Mutations in an antibody Fv designed against bacterial cysteine-rich CPCC

Target, cysteine-rich CPCC: MIKDRIACPCCGFLTLESYGHFDLCEVCFWEDDLLQRVQPDYGGGANVPCLNEARENFRAFGACEREALECVRPPIPEEKGFA

Starting Fv, with VH and VL each numbered sequentially: VH: DVQLQESGPSLVKPSQTLSLTCSVTGDPSRVRDASWIRKFPGNRLEYMGYVDYLESPSYNPSLKSRISITRDTSKNQYYLDLNSVTTEDTATYYCANHNGEYWGQGTLVTVSA VL: DIVLTQSPATLSVTPGNSVSLSCRASQSANRRVHWYQQKSHESPRLLIKAAKMRLSGIPSRFSGSGSGTDFTLSINSVETEDFGMYFCQQKHQSPLTFGGGTKLEIK

In silico complex, binder last:
């Protein structure tokens, strides 16, 4: 438990505690920047890619950007909504 | 390629306004916001503030009423105005994109009578 | 404000040896600590973001770790080009703040 986790805007797994506080998703390495979340094409802010790019990147190679590949990990069962 | 370059006066008198420009060249589409950072004598770094792509600024509270950070998107330029300077504002001033990937070379500004 | 305290202030090392640089936050910075290198007469260079993500082009001998209040930059087998200043920065809470720096110098 386990506090209720909420979905990362990039990868969709339940890795964040709350929105708008720059929480880091350990699965895809996205930092939840409010501006980038509400403006998915905004290329400034905490993350190099915009949210739309990061989503494409996660689908293509499993991280919000290539530089994060060494840092990410697979989701755990709680993050998938199992258990 | 992304390049940032600071420009402006190197000497400013006390009580005047320090005005600097950050010009973005190469691939300016890679820089959607900009921050200003300064380095004091003695190697202390201070984050001054930034302006986002909606032209909304965010400032260090220690500089609050003296600072203005603006941009001109058509020129790919960002601006720093610091009012009522004193000798304590002597520093090397840098512009950078907000996530810190690209930095200008820095420009030394001396505030002296 | 989150105050970042870097230690040691100066670290003398013989090339080839490994070192660790400490950055301690006065309150949690979560994982939002970045590490910069600054050599004489150069602008800062971002090495590590979000405590552990090495940027493209940064040698693998650099690594970062930590979360919350204690963060470490490690340099495995220091090379002569690594000497200079190292700063940590937190981006968790406004105002964004830097540590006071660690000078890495040849022993």
């Amino acid at each position: 438990m386990i506090k209720d986790r909420i979905a990362c805007p990039c990868c969709g797994f339940l890795t964040l505690e709350s929105y708008g506080h720059f929480d880091l998703c350990e699965v895809c390495f996205w930092e939840d920047d409010l501006l980038q979340r509400v403006q998915p094409d905004y290329g400034g802010g905490a993350n190099v890619p915009c949210l739309n790019e990061a989503r494409e990147n996660f689908r293509a190679f499993g991280a919000c950007e290539r530089e994060a590949l060494e840092c990410v990990r697979p989701p755990i069962p709680e993050e998938k909504g199992f258990a | 390629d992304v390049q940032l370059q600071e420009s402006g006066p190197s000497l400013v008198k006390p009580s005047q306004t320090l005005s600097l420009t950050c010009s973005v060249t190469g691939d300016p589409s890679r820089v959607r916001d900009a921050s200003w950072i300064r380095k004091f004598p003695g190697n202390r770094l201070e984050y001054m503030g930034y302006v986002d792509y909606l032209e909304s600024p965010s400032y260090n509270p220690s500089l609050k009423s003296r600072i203005s950070i603006t941009r001109d998107t058509s020129k790919n330029q960002y601006y720093l105005d610091l009012n009522s300077v004193t000798t304590e504002d002597t520093a090397t001033y840098y512009c950078a994109n907000h996530n810190g990937e690209y930095w200008g070379q820095g420009t030394l500004v001396t505030v002296s009578a | 404000d989150i105050v970042l305290t870097q230690s040691p202030a100066t670290l003398s090392v013989t090339p080839g040896n490994s070192v660790s640089l400490s950055c301690r936050a006065s309150q949690s910075a979560n994982r939002r600590v970045h590490w910069y290198q600054q050599k004489s007469h150069e602008s800062p260079r971002l090495l590590i973001k979000a405590a552990k993500m090495r940027l493209s082009g940064i040698p693998s001998r650099f690594s970062g770790s930590g979360s919350g209040t204690d963060f470490t930059l490690s340099i495995n087998s220091v090379e002569t080009e690594d000497f200079g200043m190292y700063f940590c920065q937190q981006k968790h809470q406004s105002p964004l703040t830097f540590g006071g720096g660690t000078k890495l110098e040849i022993k």

All structures and binding outcomes described here are computed predictions, not measurements.

1. VL R54D reverses the charge of a CDR-L2 residue that only grazes target E67. The mutant ranks worse than the starting design, which remains the baseline. The model cannot place it reliably on the target, so its contacts are unknown. An aspartate may be repelled by this acidic part of the surface.

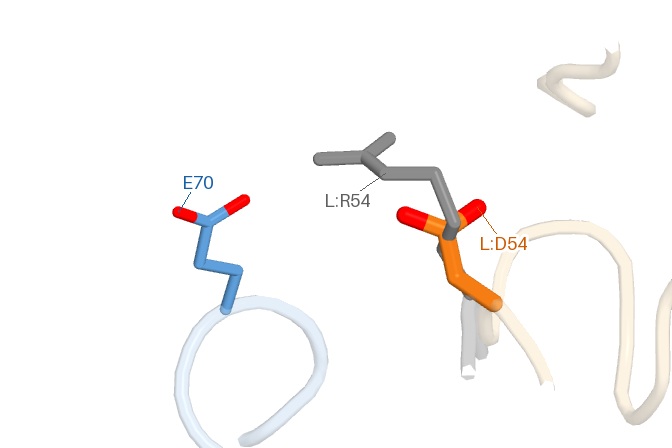
VL R54D with target E70, showing the old side chain in gray, the new one in orange and the target residue in blue. In every panel, a dashed line is a polar contact in that particular model; a bond that most other predictions lack is treated as absent in the text.

2. VH E101D shortens an acidic CDR-H3 side chain that makes marginal contact with target V48. The ranking is essentially unchanged, and the mutation is not kept. D101 has no persistent contact with the target, which suggests that the touch on V48 contributes little.

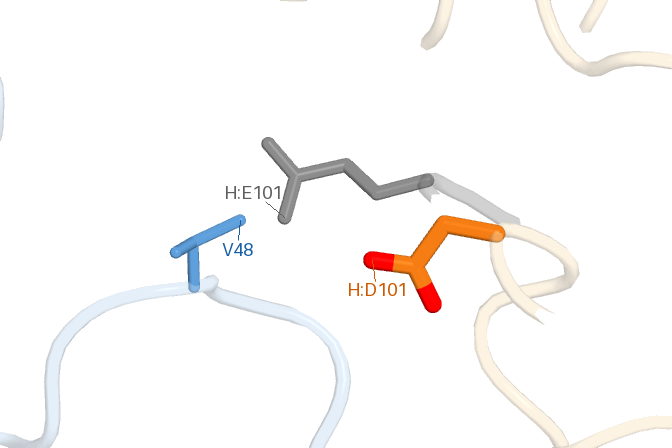
VH E101D with target V48.

3. VH Y53R replaces a CDR-H2 tyrosine that hydrogen-bonds to target Q39 and rests against target Y42. This mutant underperforms in silico and is dropped. No dependable binding pose emerges, so any explanation is tentative, but a long, charged side chain may be a poor match for this partly hydrophobic region.

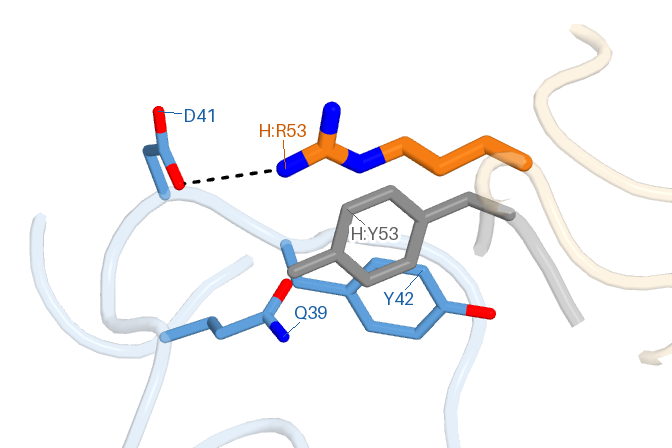
VH Y53R with target Q39, D41 and Y42.

4. VL R31L removes a CDR-L1 arginine that lies against target L24 and E26 and forms a salt bridge with E26. By the model, the mutant is more likely to bind, and it becomes the baseline. L31 gives up the salt bridge, stays in contact with both residues and also reaches target F29. L24 and F29 present nonpolar side chains from strands, and covering them with leucine is probably worth more than the ion pair.

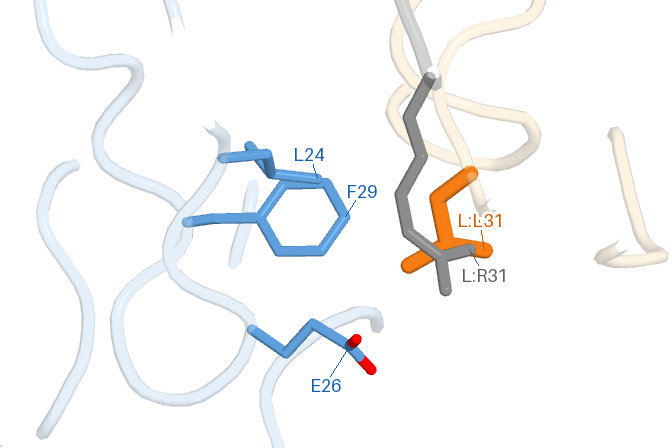
VL R31L with target L24, E26 and F29.

5. VL K52I alters a CDR-L2 lysine that contacts target F29 and C71 and hydrogen-bonds to the C71 backbone. The mutant ranks far worse and is discarded. I52 still touches both residues but has no side-chain donor for the hydrogen bond, a likely cause of the decline. Elsewhere, VH H98 loses contact with target F22.

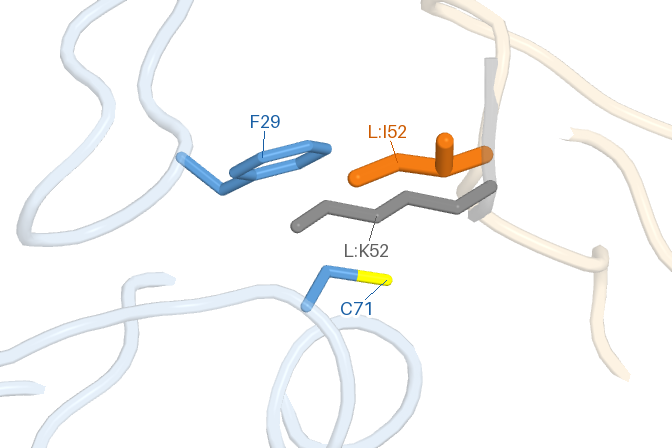
VL K52I with target F29 and C71.

6. VL K52V puts a smaller branched side chain in place of the same lysine, beside target F29 and C71. It underperforms the baseline by a wide margin and is not adopted. Valine, like isoleucine, keeps the nonpolar contacts and loses the bond to the C71 backbone. Because no other contact is seen to disappear, the missing hydrogen bond is the simplest explanation for both results.

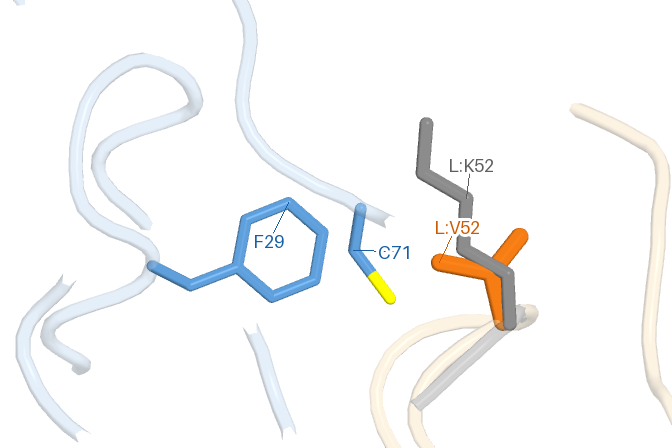
VL K52V with target F29 and C71.

7. VL L31I and VL M53V are introduced together. In the baseline, L31 touches target L24, E26 and F29, while M53 in CDR-L2 lies among target F29, E65, E67, A68 and C71. The double mutant is much less likely to bind, by the model, and neither mutation is retained. Its position on the target is too uncertain to yield contacts. Both new side chains branch at the beta carbon, which could hinder their fit, but the effect cannot be assigned to either one.

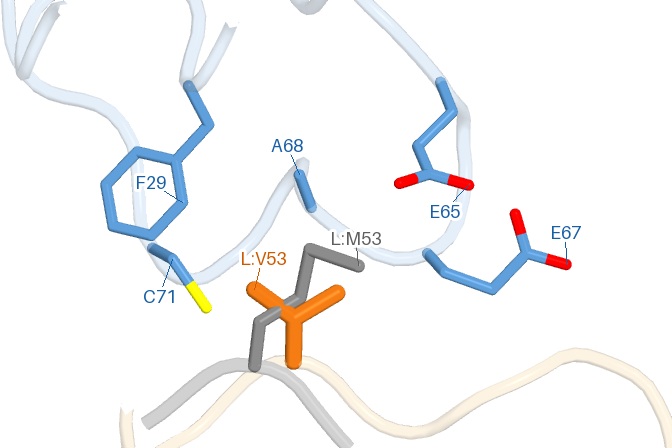
VL M53V with target F29, E65, E67, A68 and C71.

8. VH Y53F removes the hydroxyl from the CDR-H2 tyrosine, which in the current baseline sits against target L34 and L35 rather than Q39 and Y42. The mutant outperforms the baseline in silico and replaces it. F53 keeps both leucine contacts and adds target V38. This helical patch is hydrophobic, so the gain may come from no longer holding a polar group against it, which is also consistent with the arginine result.

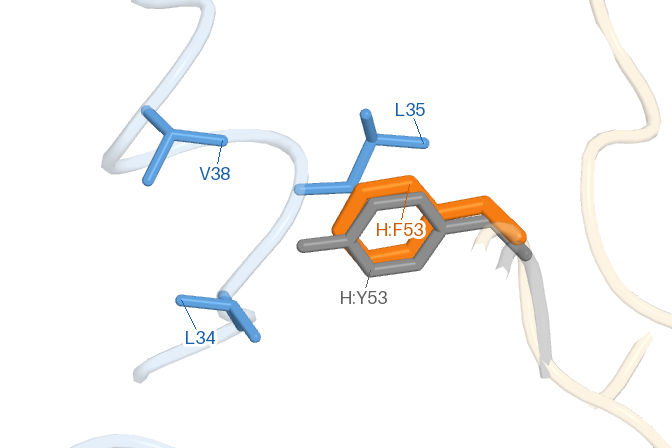
VH Y53F with target L34, L35 and V38.

9. VH R32K and VH D33Q change adjacent CDR-H1 residues. R32 contacts target L35 and Y42, whereas VH D33 has by now no stable partner on the target. The pair ranks better, and both mutations enter the baseline. K32 preserves the arginine's contacts and adds a hydrogen bond to target Q39, while Q33 reaches target L35. These interactions may help, as may removing a negative charge near an acidic target, but neither mutation is tested alone.

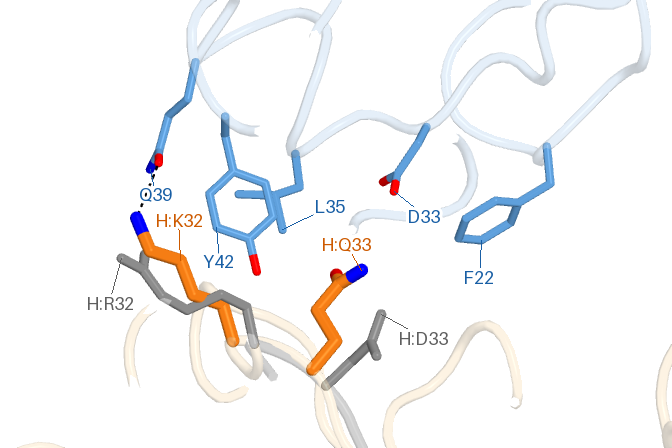
VH R32K and VH D33Q with target F22, D33, L35, Q39 and Y42.

10. VL L31K returns a positive charge to CDR-L1, where the leucine now touches target L24 and E26. The model rates this mutant less likely to bind, so leucine stays. K31 keeps both contacts and restores the salt bridge to E26, while the backbone hydrogen bond from VH S29 to target Y42 disappears. Leucine has now outranked both arginine and lysine, suggesting that its nonpolar shape suits the site better than a charge paired with E26.

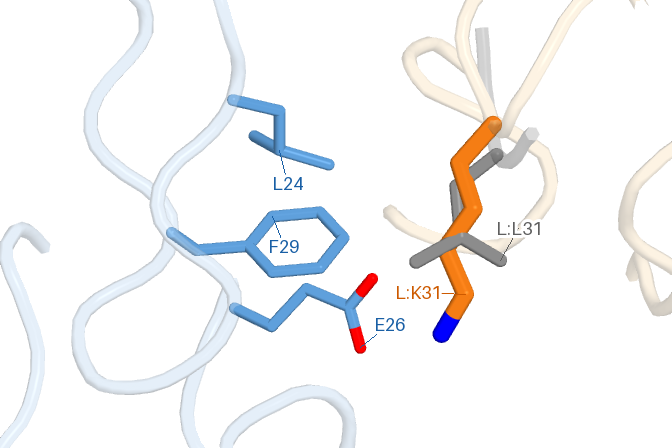
VL L31K with target L24, E26 and F29.

11. VL M53K places a charge at the methionine that contacts target F29, E65, E67, A68 and C71. The mutant performs on a par with the baseline, and methionine is retained. K53 forms a salt bridge with E65 and maintains the other contacts. Its aliphatic stem probably stands in for methionine, and the cost of desolvating the charge may cancel the benefit of the ion pair.

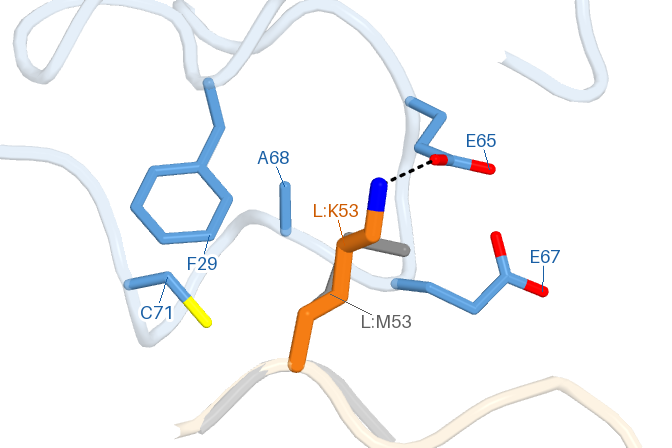
VL M53K with target F29, E65, E67, A68 and C71.

12. VL K52I is tested on the updated baseline, where the lysine still touches target F29 and C71 and bonds to the C71 backbone. It ranks worse and is set aside. Isoleucine again keeps the contacts without the hydrogen bond. Target Y42 exchanges its bond to the VH S29 backbone for one to the VH K32 backbone, and VL S56 gains a hydrogen bond to target E67. These changes apparently do not make up for the lost bond to C71.

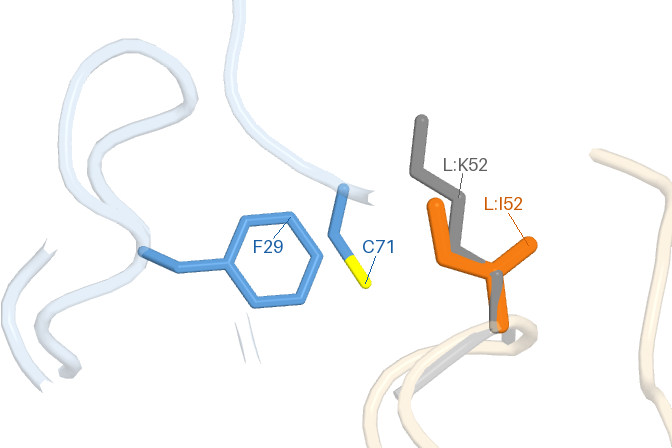
VL K52I with target F29 and C71.

13. VH F53A removes the ring that lies against target L34, L35 and V38. The ranking stays about level, and phenylalanine remains in the baseline. A53 makes no lasting target contact. VH R30, however, gains contact with target G43 and a hydrogen bond to the target V48 backbone, and Y42 again switches from VH S29 to K32. This CDR-H1 adjustment may compensate for the ring, or avoiding a polar group at position 53 may matter more than filling the space.

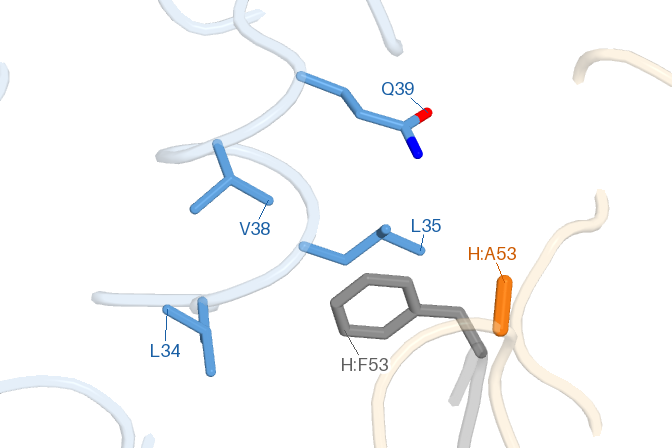
VH F53A with target L34, L35, V38 and Q39.

14. VH R30K is combined with VH P57A. R30 in CDR-H1 hydrogen-bonds to target Y42 through its own backbone, and P57 in CDR-H2 has no regular target contact. The model finds little difference from the baseline, so neither mutation is carried forward. K30 only brushes target Y42 and G44, and A57 stays clear of the target. The R30 hydrogen bond may be dispensable, although opposing effects of the two mutations cannot be excluded.

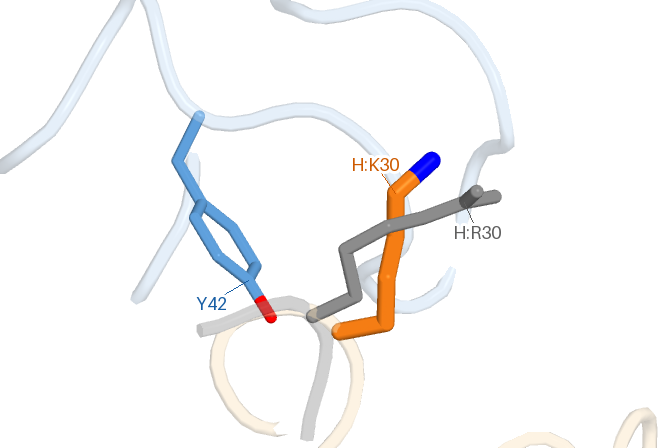
VH R30K with target Y42.

15. VL M53L substitutes leucine for the methionine among target F29, E65, E67, A68 and C71. The two designs rank about equally, and the baseline stands. L53 loses only the contact with E65. Together with the lysine result, this suggests that the site accepts various side chains long enough to span F29 and the helix carrying E67, A68 and C71.

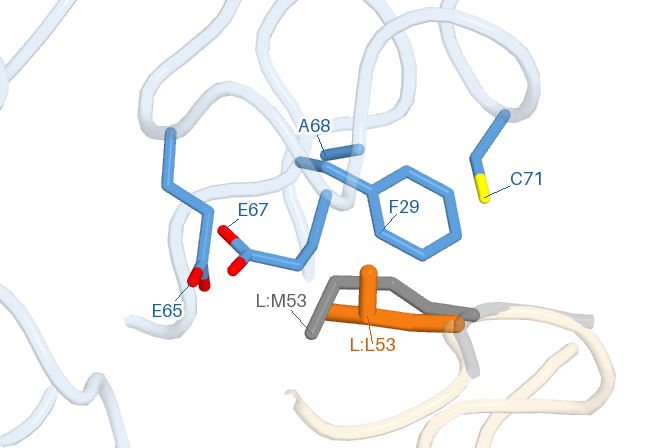
VL M53L with target F29, E65, E67, A68 and C71.

16. VL K49G deletes a framework side chain that hydrogen-bonds to the backbone of target A46. In silico, the mutant underperforms severely, and it is rejected. G49 has no sustained contact with the target. The Y42 hydrogen bond also moves from VH S29 to K32, but that shift occurs in mutant 13 without a penalty. Loss of the A46 bond is the more plausible cause, perhaps compounded by the lost positive charge and glycine's flexibility.

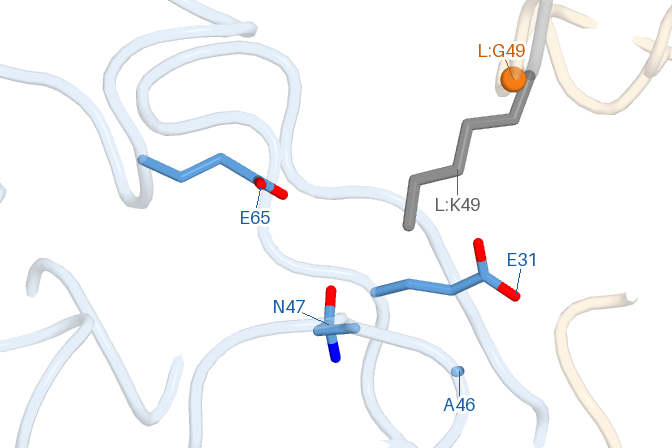
VL K49G with target E31, A46, N47 and E65.

The best design overall is mutant 9, which carries VL R31L and VH R32K, D33Q and Y53F. It ranks far better than the starting design, and its interface is predicted with confidence.

Final Fv: VH: DVQLQESGPSLVKPSQTLSLTCSVTGDPSRVKQASWIRKFPGNRLEYMGYVDFLESPSYNPSLKSRISITRDTSKNQYYLDLNSVTTEDTATYYCANHNGEYWGQGTLVTVSA VL: DIVLTQSPATLSVTPGNSVSLSCRASQSANLRVHWYQQKSHESPRLLIKAAKMRLSGIPSRFSGSGSGTDFTLSINSVETEDFGMYFCQQKHQSPLTFGGGTKLEIK

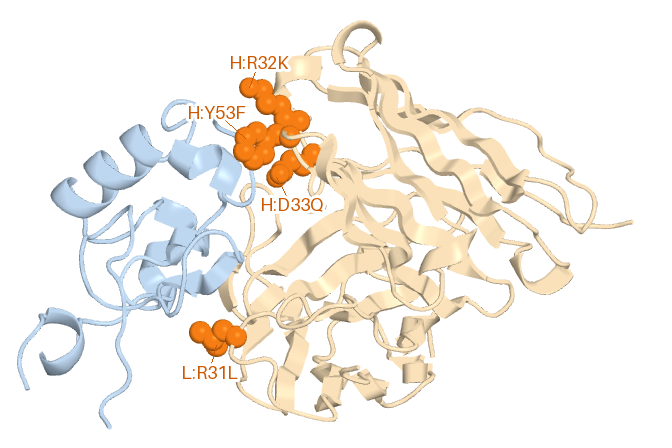
The whole final complex, with the target in pale blue, the binder in pale orange and the side chains that differ from the start as orange spheres.

The predictions favor a binder that combines hydrogen bonds to the target backbone with nonpolar cover for its hydrophobic patches. The clearest requirements are lysines at VL 49 and VL 52, whose long side chains reach the backbone of target A46 and C71. Leucine is preferred at VL 31, next to target L24. VL 53 accepts methionine, leucine or lysine against target F29 and the neighboring helix.

On VH, the model favors a nonpolar residue at position 53, beside target L34, L35 and V38, with alanine ranking about as well as phenylalanine. K32 and Q33 are favored as a pair around target L35, Q39 and Y42. The modelled interface also includes VL R32 at target F22 and E31, VL A50 at L24 and F29, VH H98 at F22, and VH N99 at G45 and A46, although no mutant tests these positions.

The changes to avoid, by these predictions, are glycine at VL 49, isoleucine or valine at VL 52, aspartate at VL 54, arginine at VH 53, and VL L31I combined with M53V. Positive charge is not automatically rewarded on this acidic target: a salt bridge from VL 31 to E26 accompanies a worse ranking, and one from VL 53 to E65 brings no predicted gain.